The starting design is a helical minibinder of 81 residues, set against a putative gamma-glutamylcyclotransferase from an Acidobacteriota bacterium. All structures and binding outcomes here come from computation, not measurement.

Target: MTIFVYGELCKPLVLLEILGRVPSSEPALLDGFSRKVNPETGYFHAVRHPTDLISGLLLKSIKMKELEKLDCFENLEGGEYERIKADVKTLRSLTKKTAWVYVAT

Starting binder: MSLPEAQEKYTAEIMGLNLKSPEDAAEKVLELIRKVKSSGEFSRDEILEIAAPITVELSNEGRIIDSEAFEILERVLEILA

Structure prediction before any mutation:
């Protein structure tokens, strides 16, 4: 699986702590979203915005159990974020790839 | 050193600088990437993996916006070409 990240999950030490490894990555863009600070958590979240973009990382070869750990870190059960599938553009090839993304509820 | 160690080291180097503007941030990142390329330690793909999280951290700390992060990475690809 692939997941697009744009905040704390871009940090190698954070990924190491959560997953026990640092996944391979590549730069990617998420069109149609804006990077905003969530005032309740202090973390960034992706908010729909038709003309904005977020620059981030596409994490590769993510296993289902690893995705569950990332969901726990993002506090998906708390209802502040949802995980959706979205198309991202990779910087190197400029091709669209479908990836998971954590976005504002 | 490993790729993740390089990612952490070089992100910390950039974030420790007193950056005056988005263009100053871009210049410092490109200067760093030229040094990393000249060392011969990392492949072209690995150098891109070093640069990308730096630009994300700059965005997270409000030092650049996301369109500027993308532009920096385009300039990195030109250096690596």
């Amino acid at each position: 699986m692939t997941i697009f990240v744009y905040g704390e999950l871009c940090k190698p030490l954070v990924l190491l702590e959560i997953l026990g490894r640092v996944p391979s990555s590549e730069p990617a863009l998420l069109d149609g979203f804006s990077r905003k600070v969530n005032p309740e958590t202090g973390y960034f979240h992706a908010v729909r915005h038709p003309t904005d973009l977020i620059s981030g990382l596409l994490l590769k070869s993510i296993k289902m159990k690893e995705l569950e750990k990332l969901d726990c870190f993002e506090n998906l059960e708390g209802g502040e974020y949802e995980r959706i599938k979205a198309d991202v553009k990779t910087l190197r090839s400029l091709t669209k790839k479908t990836a998971w993304v954590y976005v504002a509820t | 050193m490993s790729l993740p160690e390089a990612q952490e080291k070089y992100t910390a180097e950039i974030m420790g600088l007193n950056l005056k503007s988005p263009e100053d941030a871009a210049e410092k990142v490109l200067e760093l990437i030229r040094k990393v390329k000249s060392s011969g330690e990392f492949s072209r793909d690995e150098i891109l993996e070093i640069a990308a999280p730096i630009t994300v951290e700059l965005s997270n700390e409000g030092r650049i916006i996301d369109s500027e992060a993308f532009e920096i990475l385009e300039r990195v690809l030109e250096i690596l070409a």

Binder helix 1 rests against the target's Pro12, Leu13 and Val22. Helix 3 runs across the target from Arg92, over Pro27 and Leu57, to Arg35 and Phe44. Helix 4 covers the target's Leu29, Leu91 and the strand from Leu53 to Ser55. Every replacement is made in the binder and judged against the current lead, initially this design.

Provided Ser59Ala and Asp66Ser are present, the binder's predicted hold on the target loosens. Position 59 only grazes the target's Arg35 either way. Ser66 keeps aspartate's hydrogen bond to the target's Ser55 backbone but, being neutral, loses the salt bridge to Arg35, a likely cost.

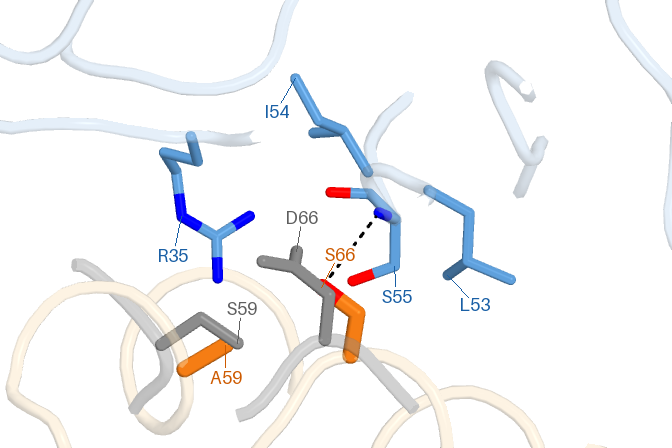
Asp66Ser and Ser59Ala beside target Arg35, Leu53, Ile54 and Ser55, with old side chains gray, new ones orange and target residues blue. The close-ups each come from a single predicted structure, whose polar contacts are dashed; the text counts only contacts that most of the models share.

The affinity conferred by Asp66Ser alone is predicted to trail far behind the current lead's. The salt bridge goes again, along with this position's contact with the target's Leu53, and helix 3 loses some packing. Ser59Ala apparently softened the previous loss, though its own contacts don't show how.

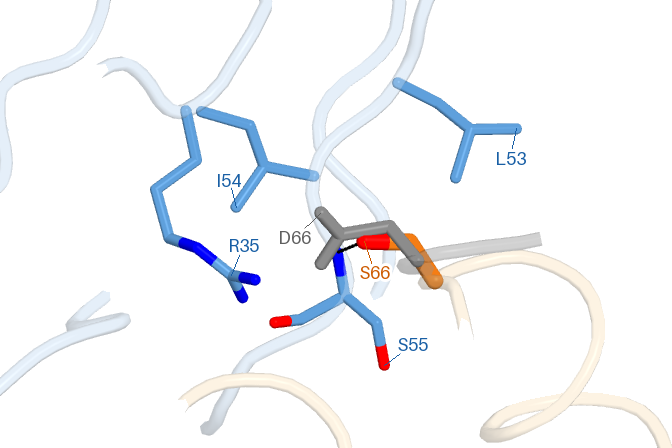
Asp66Ser with target Arg35, Leu53, Ile54 and Ser55.

For Glu8Asn with Glu57Val, the prediction is reduced affinity. In helix 1, the binder's Glu8 lies against the target's Pro12 and Leu13 and hydrogen-bonds to the Leu13 backbone. The shorter asparagine keeps only the Leu13 packing, while position 57 stays at the fringe of the target's Lys11. Lost reach is plausible, but neither replacement is tested alone.

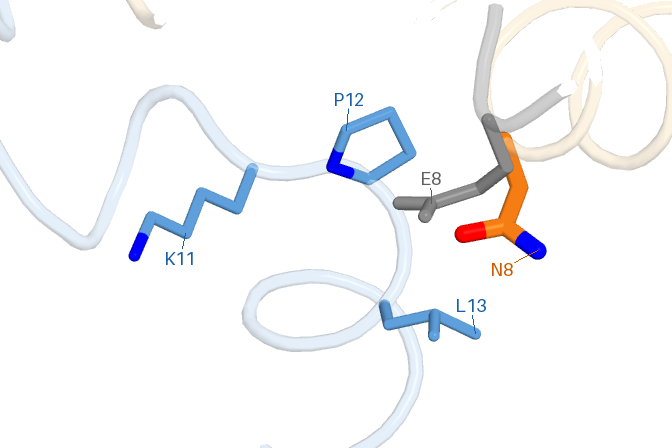
Glu8Asn with target Lys11, Pro12 and Leu13.

Arg44Gln, placed in the current lead, leaves predicted binding about where it was. Glutamine removes a positive charge near the target's Arg92 and makes little contact itself. That repulsion seems to cost little, and the binder keeps Arg44.

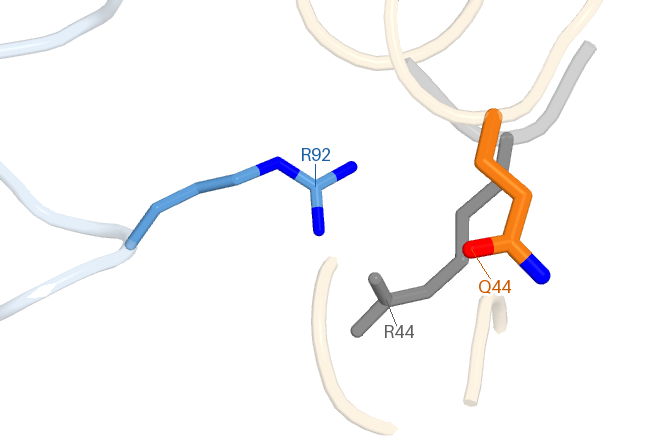
Arg44Gln with target Arg92.

If Glu49Gln and Ala52Gly are introduced, binding is expected to improve. Gln49 sheds a charge while preserving the packing and backbone hydrogen bond at the target's Ser25. Gly52 gives up alanine's snug contact with the target's Pro27, and binder Val56 now reaches the target's Leu57. Helix 3 may settle more comfortably, though credit can't be divided. Both replacements enter the current lead.

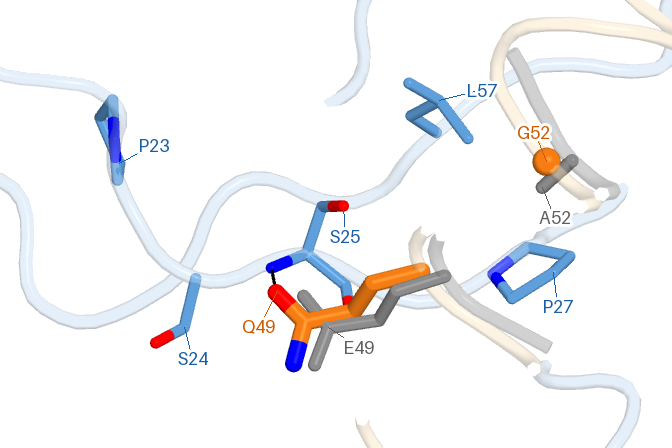
Glu49Gln and Ala52Gly with target Pro23, Ser24, Ser25, Pro27 and Leu57.

With Gln7Glu and Ala69Leu present, the predicted hold loosens sharply. Beforehand, Gln7 lies on the target's Pro12 and Ala69 just brushes its Ser55. The variant cannot be placed reliably on the target, so added charge and added bulk both remain suspects.

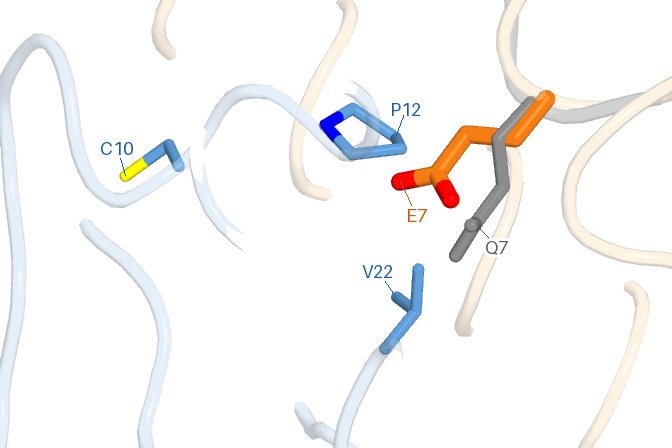
Gln7Glu, overlaid on the earlier design's pose, with target Cys10, Pro12 and Val22.

The predicted affinity with Ser67Leu trails that of the current lead. Like serine, leucine at this helix 4 position hardly meets the target's Leu53, while binder Ser59 gains hydrogen bonding to the target's Arg35. These contacts don't explain the decline.

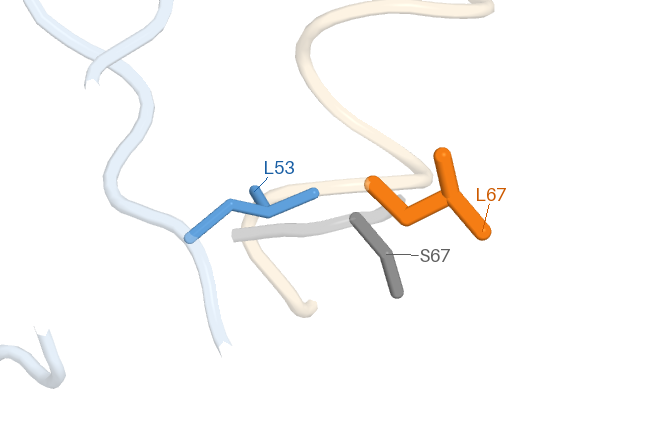
Ser67Leu with target Leu53.

Ser59Ile comes out as roughly affinity-neutral in the prediction. Isoleucine rests against the target's Arg35, which serine only skims. However, binder Asn60 loses its hydrogen bond to that arginine and binder Val56 loses some packing, so the effects may cancel. Ser59 stays for this round.

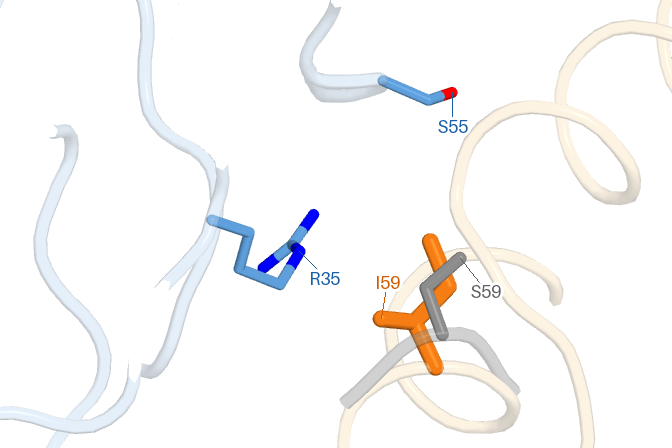
Ser59Ile with target Arg35 and Ser55.

Gln49Arg and Glu57Ala, placed together in the current lead, shift predicted binding very unfavorably. They replace the glutamine bonded to the target's Ser25 backbone and a glutamate near its Lys11. Both make the binder more positive, but with no trustworthy bound arrangement, the cause is unresolved.

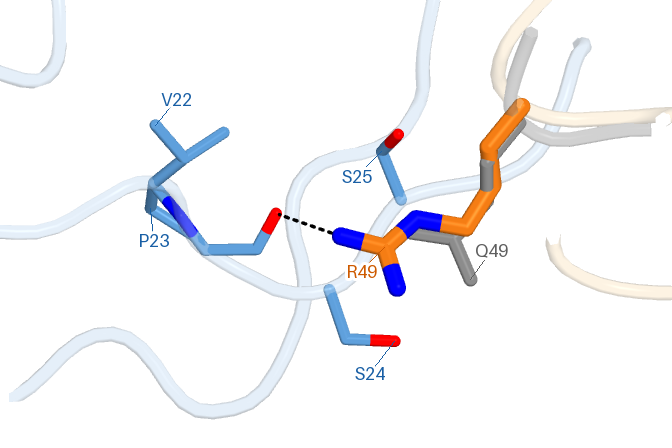
Gln49Arg with target Val22, Pro23, Ser24 and Ser25.

If Pro53Val and Val56Ile are introduced, binding is expected to weaken. Position 53 moves from the target's Leu57 to its Pro12, and position 56 trades the target's Tyr6 for Ser55. Both remain nonpolar, so shape may be the issue, whether from the larger isoleucine or from removing proline's constraint on helix 3.

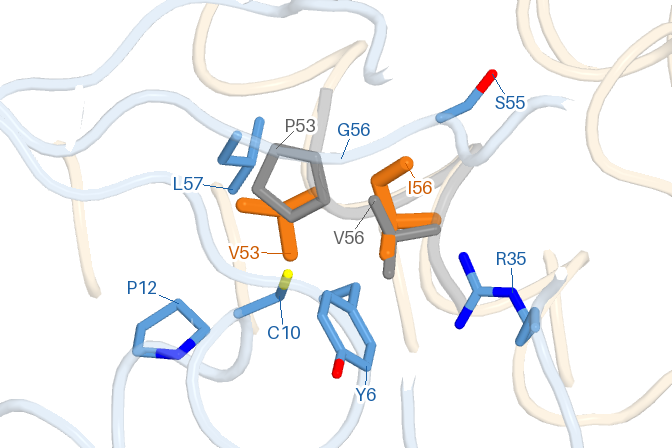
Pro53Val and Val56Ile with target Tyr6, Cys10, Pro12, Ser55, Gly56 and Leu57.

Once Leu48Lys is present, the modelled hold becomes much looser. Leucine sits against the ring of the target's Pro27, which lysine scarcely reaches. The salt bridge between binder Asp45 and target Arg92 also disappears. A flexible, charged side chain seems a poor substitute on this nonpolar patch.

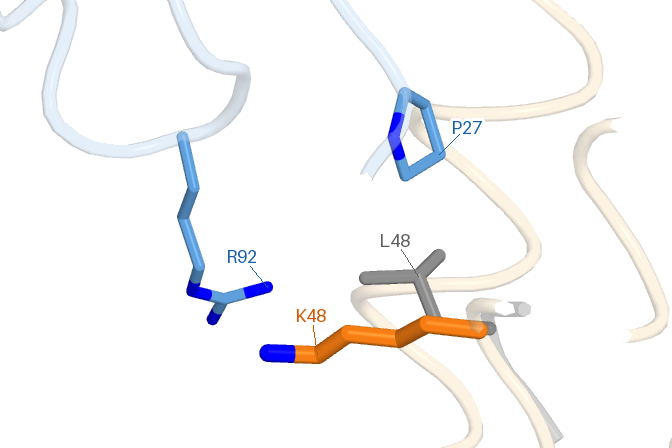
Leu48Lys with target Pro27 and Arg92.

The affinity conferred by Leu48Met with Ala69Leu is predicted to fall well short of the current lead's. Methionine finds no lasting contact with the target. Leu69 does meet the target's Ser55, but binder Glu8 and Asp66 each lose some contact. Both substitutes at position 48 thus let go of the target's Pro27, suggesting that leucine's shape matters, although Leu69 may share the blame.

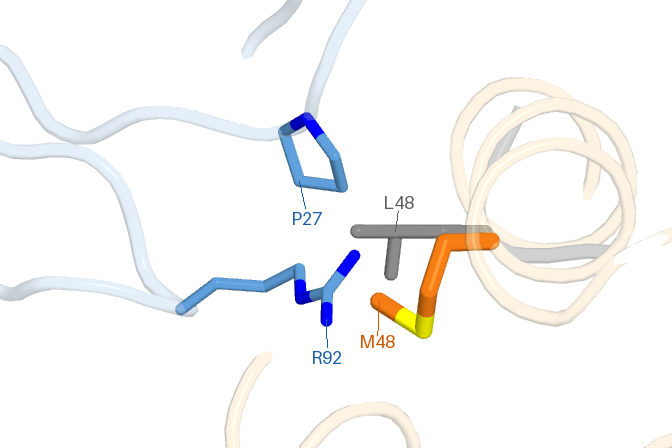
Leu48Met with target Pro27 and Arg92.

The computed verdict on Gln7Lys is strongly affinity-reducing. Glutamine's firm contact with the target's Pro12 gives way to glancing ones around Pro12, Val22, Pro23 and Ser25. Binder Gln49 also loses its hydrogen bond to the Ser25 backbone, so the longer lysine may disturb both sites.

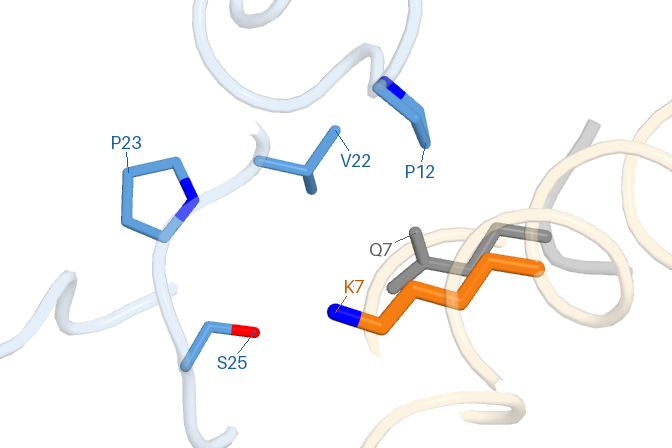
Gln7Lys with target Pro12, Val22, Pro23 and Ser25.

Gln7Lys with Glu8Ile, placed in the current lead, shifts predicted binding unfavorably. This time lysine settles onto the target's Pro12 and Val22 and hydrogen-bonds to its Pro23 backbone. Ile8 covers the target's Pro12 and Leu13 but cannot make glutamate's hydrogen bond. The drop is smaller than with lysine alone, so isoleucine appears to compensate partly.

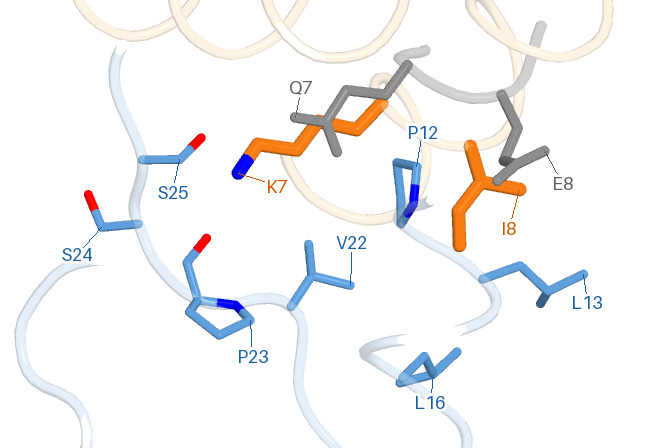
Gln7Lys and Glu8Ile with target Pro12, Leu13, Val22 and Pro23.

If Asn60Met is introduced, binding is expected to improve. Asparagine hydrogen-bonds to the target's Arg35 and leans on its Phe44. Methionine gives up that bond, keeps Phe44 and extends to the target's Gly7. A longer, pliable nonpolar chain probably fills this spot beside the aromatic ring better. Met60 joins the current lead.

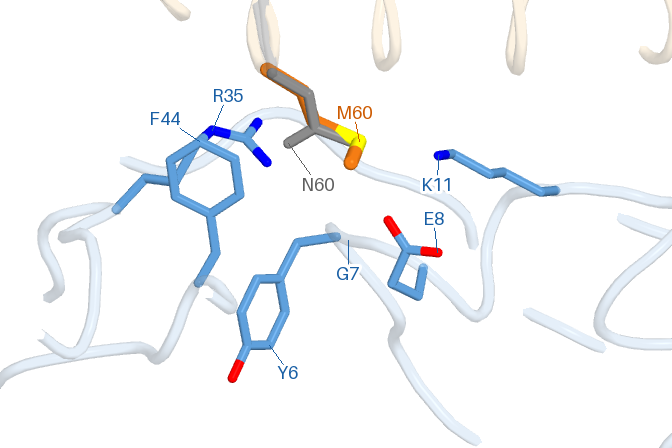
Asn60Met with target Gly7, Arg35 and Phe44.

Provided Ser59Ile and Ser67Arg are present, the predicted hold tightens. Both serines make only marginal contact. Ile59 now lies against the target's Arg35, while Arg67 stretches along its Leu53 and hydrogen-bonds to its Thr51 backbone. Binder Met60 also reaches the target's Glu8 and Lys11. Ile59 was about neutral earlier, which hints at Arg67, but that test lacked Met60, so the credit stays with the pair. Both are kept.

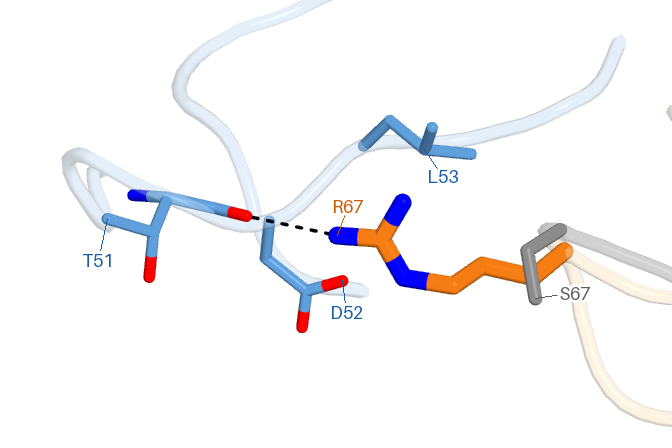
Ser67Arg with target Thr51, Asp52 and Leu53.

The affinity conferred by Pro53Ala with Asp66Ser is predicted to lie far below the current lead's. Alanine largely withdraws from the target's Leu57, and serine again keeps the bond to the target's Ser55 backbone while losing the Arg35 salt bridge. This fits the earlier Asp66Ser results, though Ala53 may contribute.

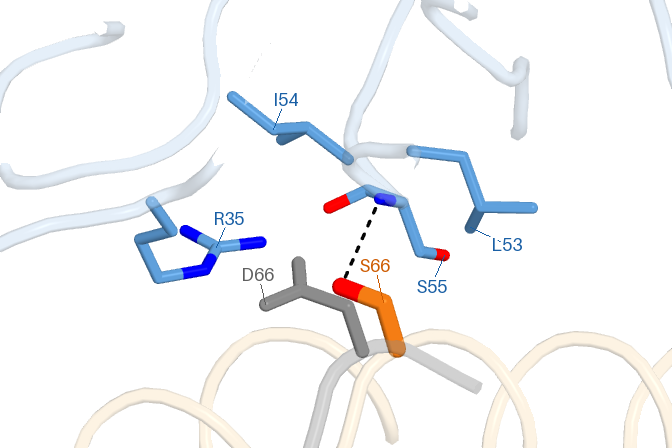
Asp66Ser with target Arg35, Leu53, Ile54 and Ser55.

Pro4Ser with Phe70Tyr is predicted to be about affinity-neutral. Serine retains little of proline's contact with the target's Val22, while tyrosine covers the target's Leu29 and Leu91 as phenylalanine does. Preserving the aromatic ring may be enough here. Neither replacement is kept.

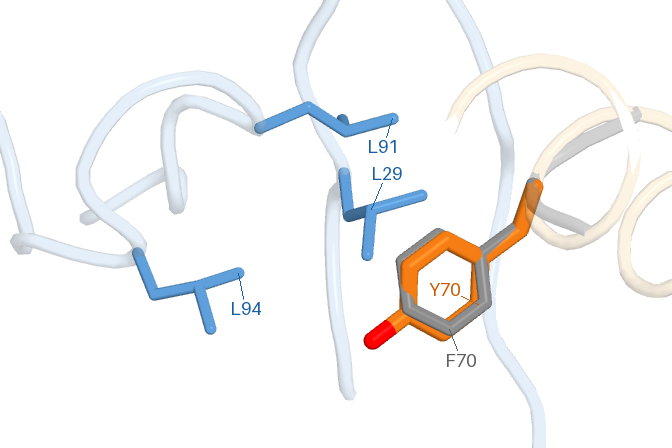
Phe70Tyr with target Leu29, Leu91 and Leu94.

Arg67Tyr, placed in the current lead, shifts predicted binding very unfavorably. Arginine both lines the target's Leu53 and bonds to its Thr51 backbone, and a rigid ring may be unable to do the same. That is only an inference, since the variant has no dependable bound structure.

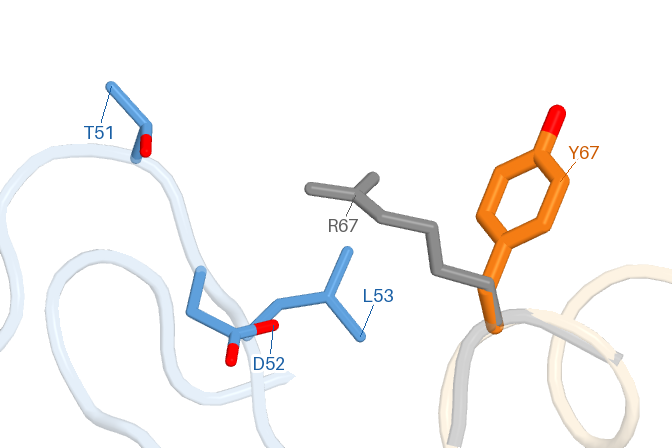
Arg67Tyr, overlaid on the earlier design's pose, with target Thr51, Asp52 and Leu53.

The best design overall carries Glu49Gln, Ala52Gly, Ser59Ile, Asn60Met and Ser67Arg. It is predicted to bind far better than the start, with a confidently modelled interface.

Final binder: MSLPEAQEKYTAEIMGLNLKSPEDAAEKVLELIRKVKSSGEFSRDEILQIAGPITVELIMEGRIIDREAFEILERVLEILA

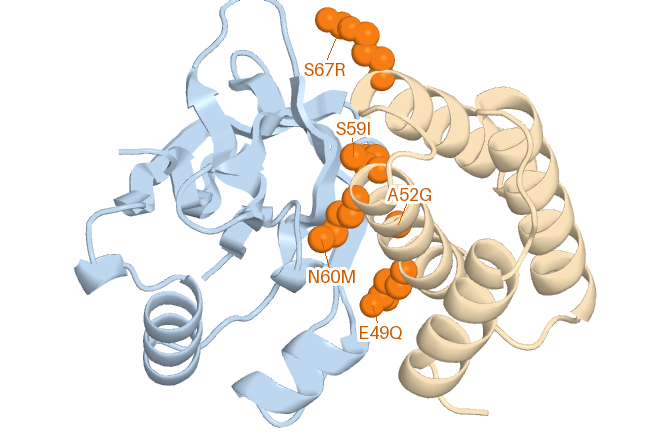
The whole final complex, with the target pale blue, the binder pale orange and side chains that differ from the start as orange spheres.

For this target, the predictions favor a nonpolar surface with well-placed polar anchors. On binder helix 3, that means leucine at 48 against the target's Pro27, proline at 53 and valine at 56 over its Gly56 and Leu57, and methionine at 60 beside its Phe44. Glutamine at 49 with glycine at 52 is favored as a pair, as is isoleucine at 59 with arginine at 67. The best-supported polar anchor is binder Asp66, paired with target Arg35, and on helix 1 glutamine at 7 suits the target's Pro12. Binder Asp45 at target Arg92, and the binder's ring at 70 with Leu73 and Leu77 around target Leu91, complete the interface, though none is varied alone.

The predictions argue against serine at binder position 66, lysine at 7 or 48, and leucine or tyrosine at 67. Leucine at 69, arginine at 49 and replacements of Pro53 also deserve caution, but appear only alongside other changes.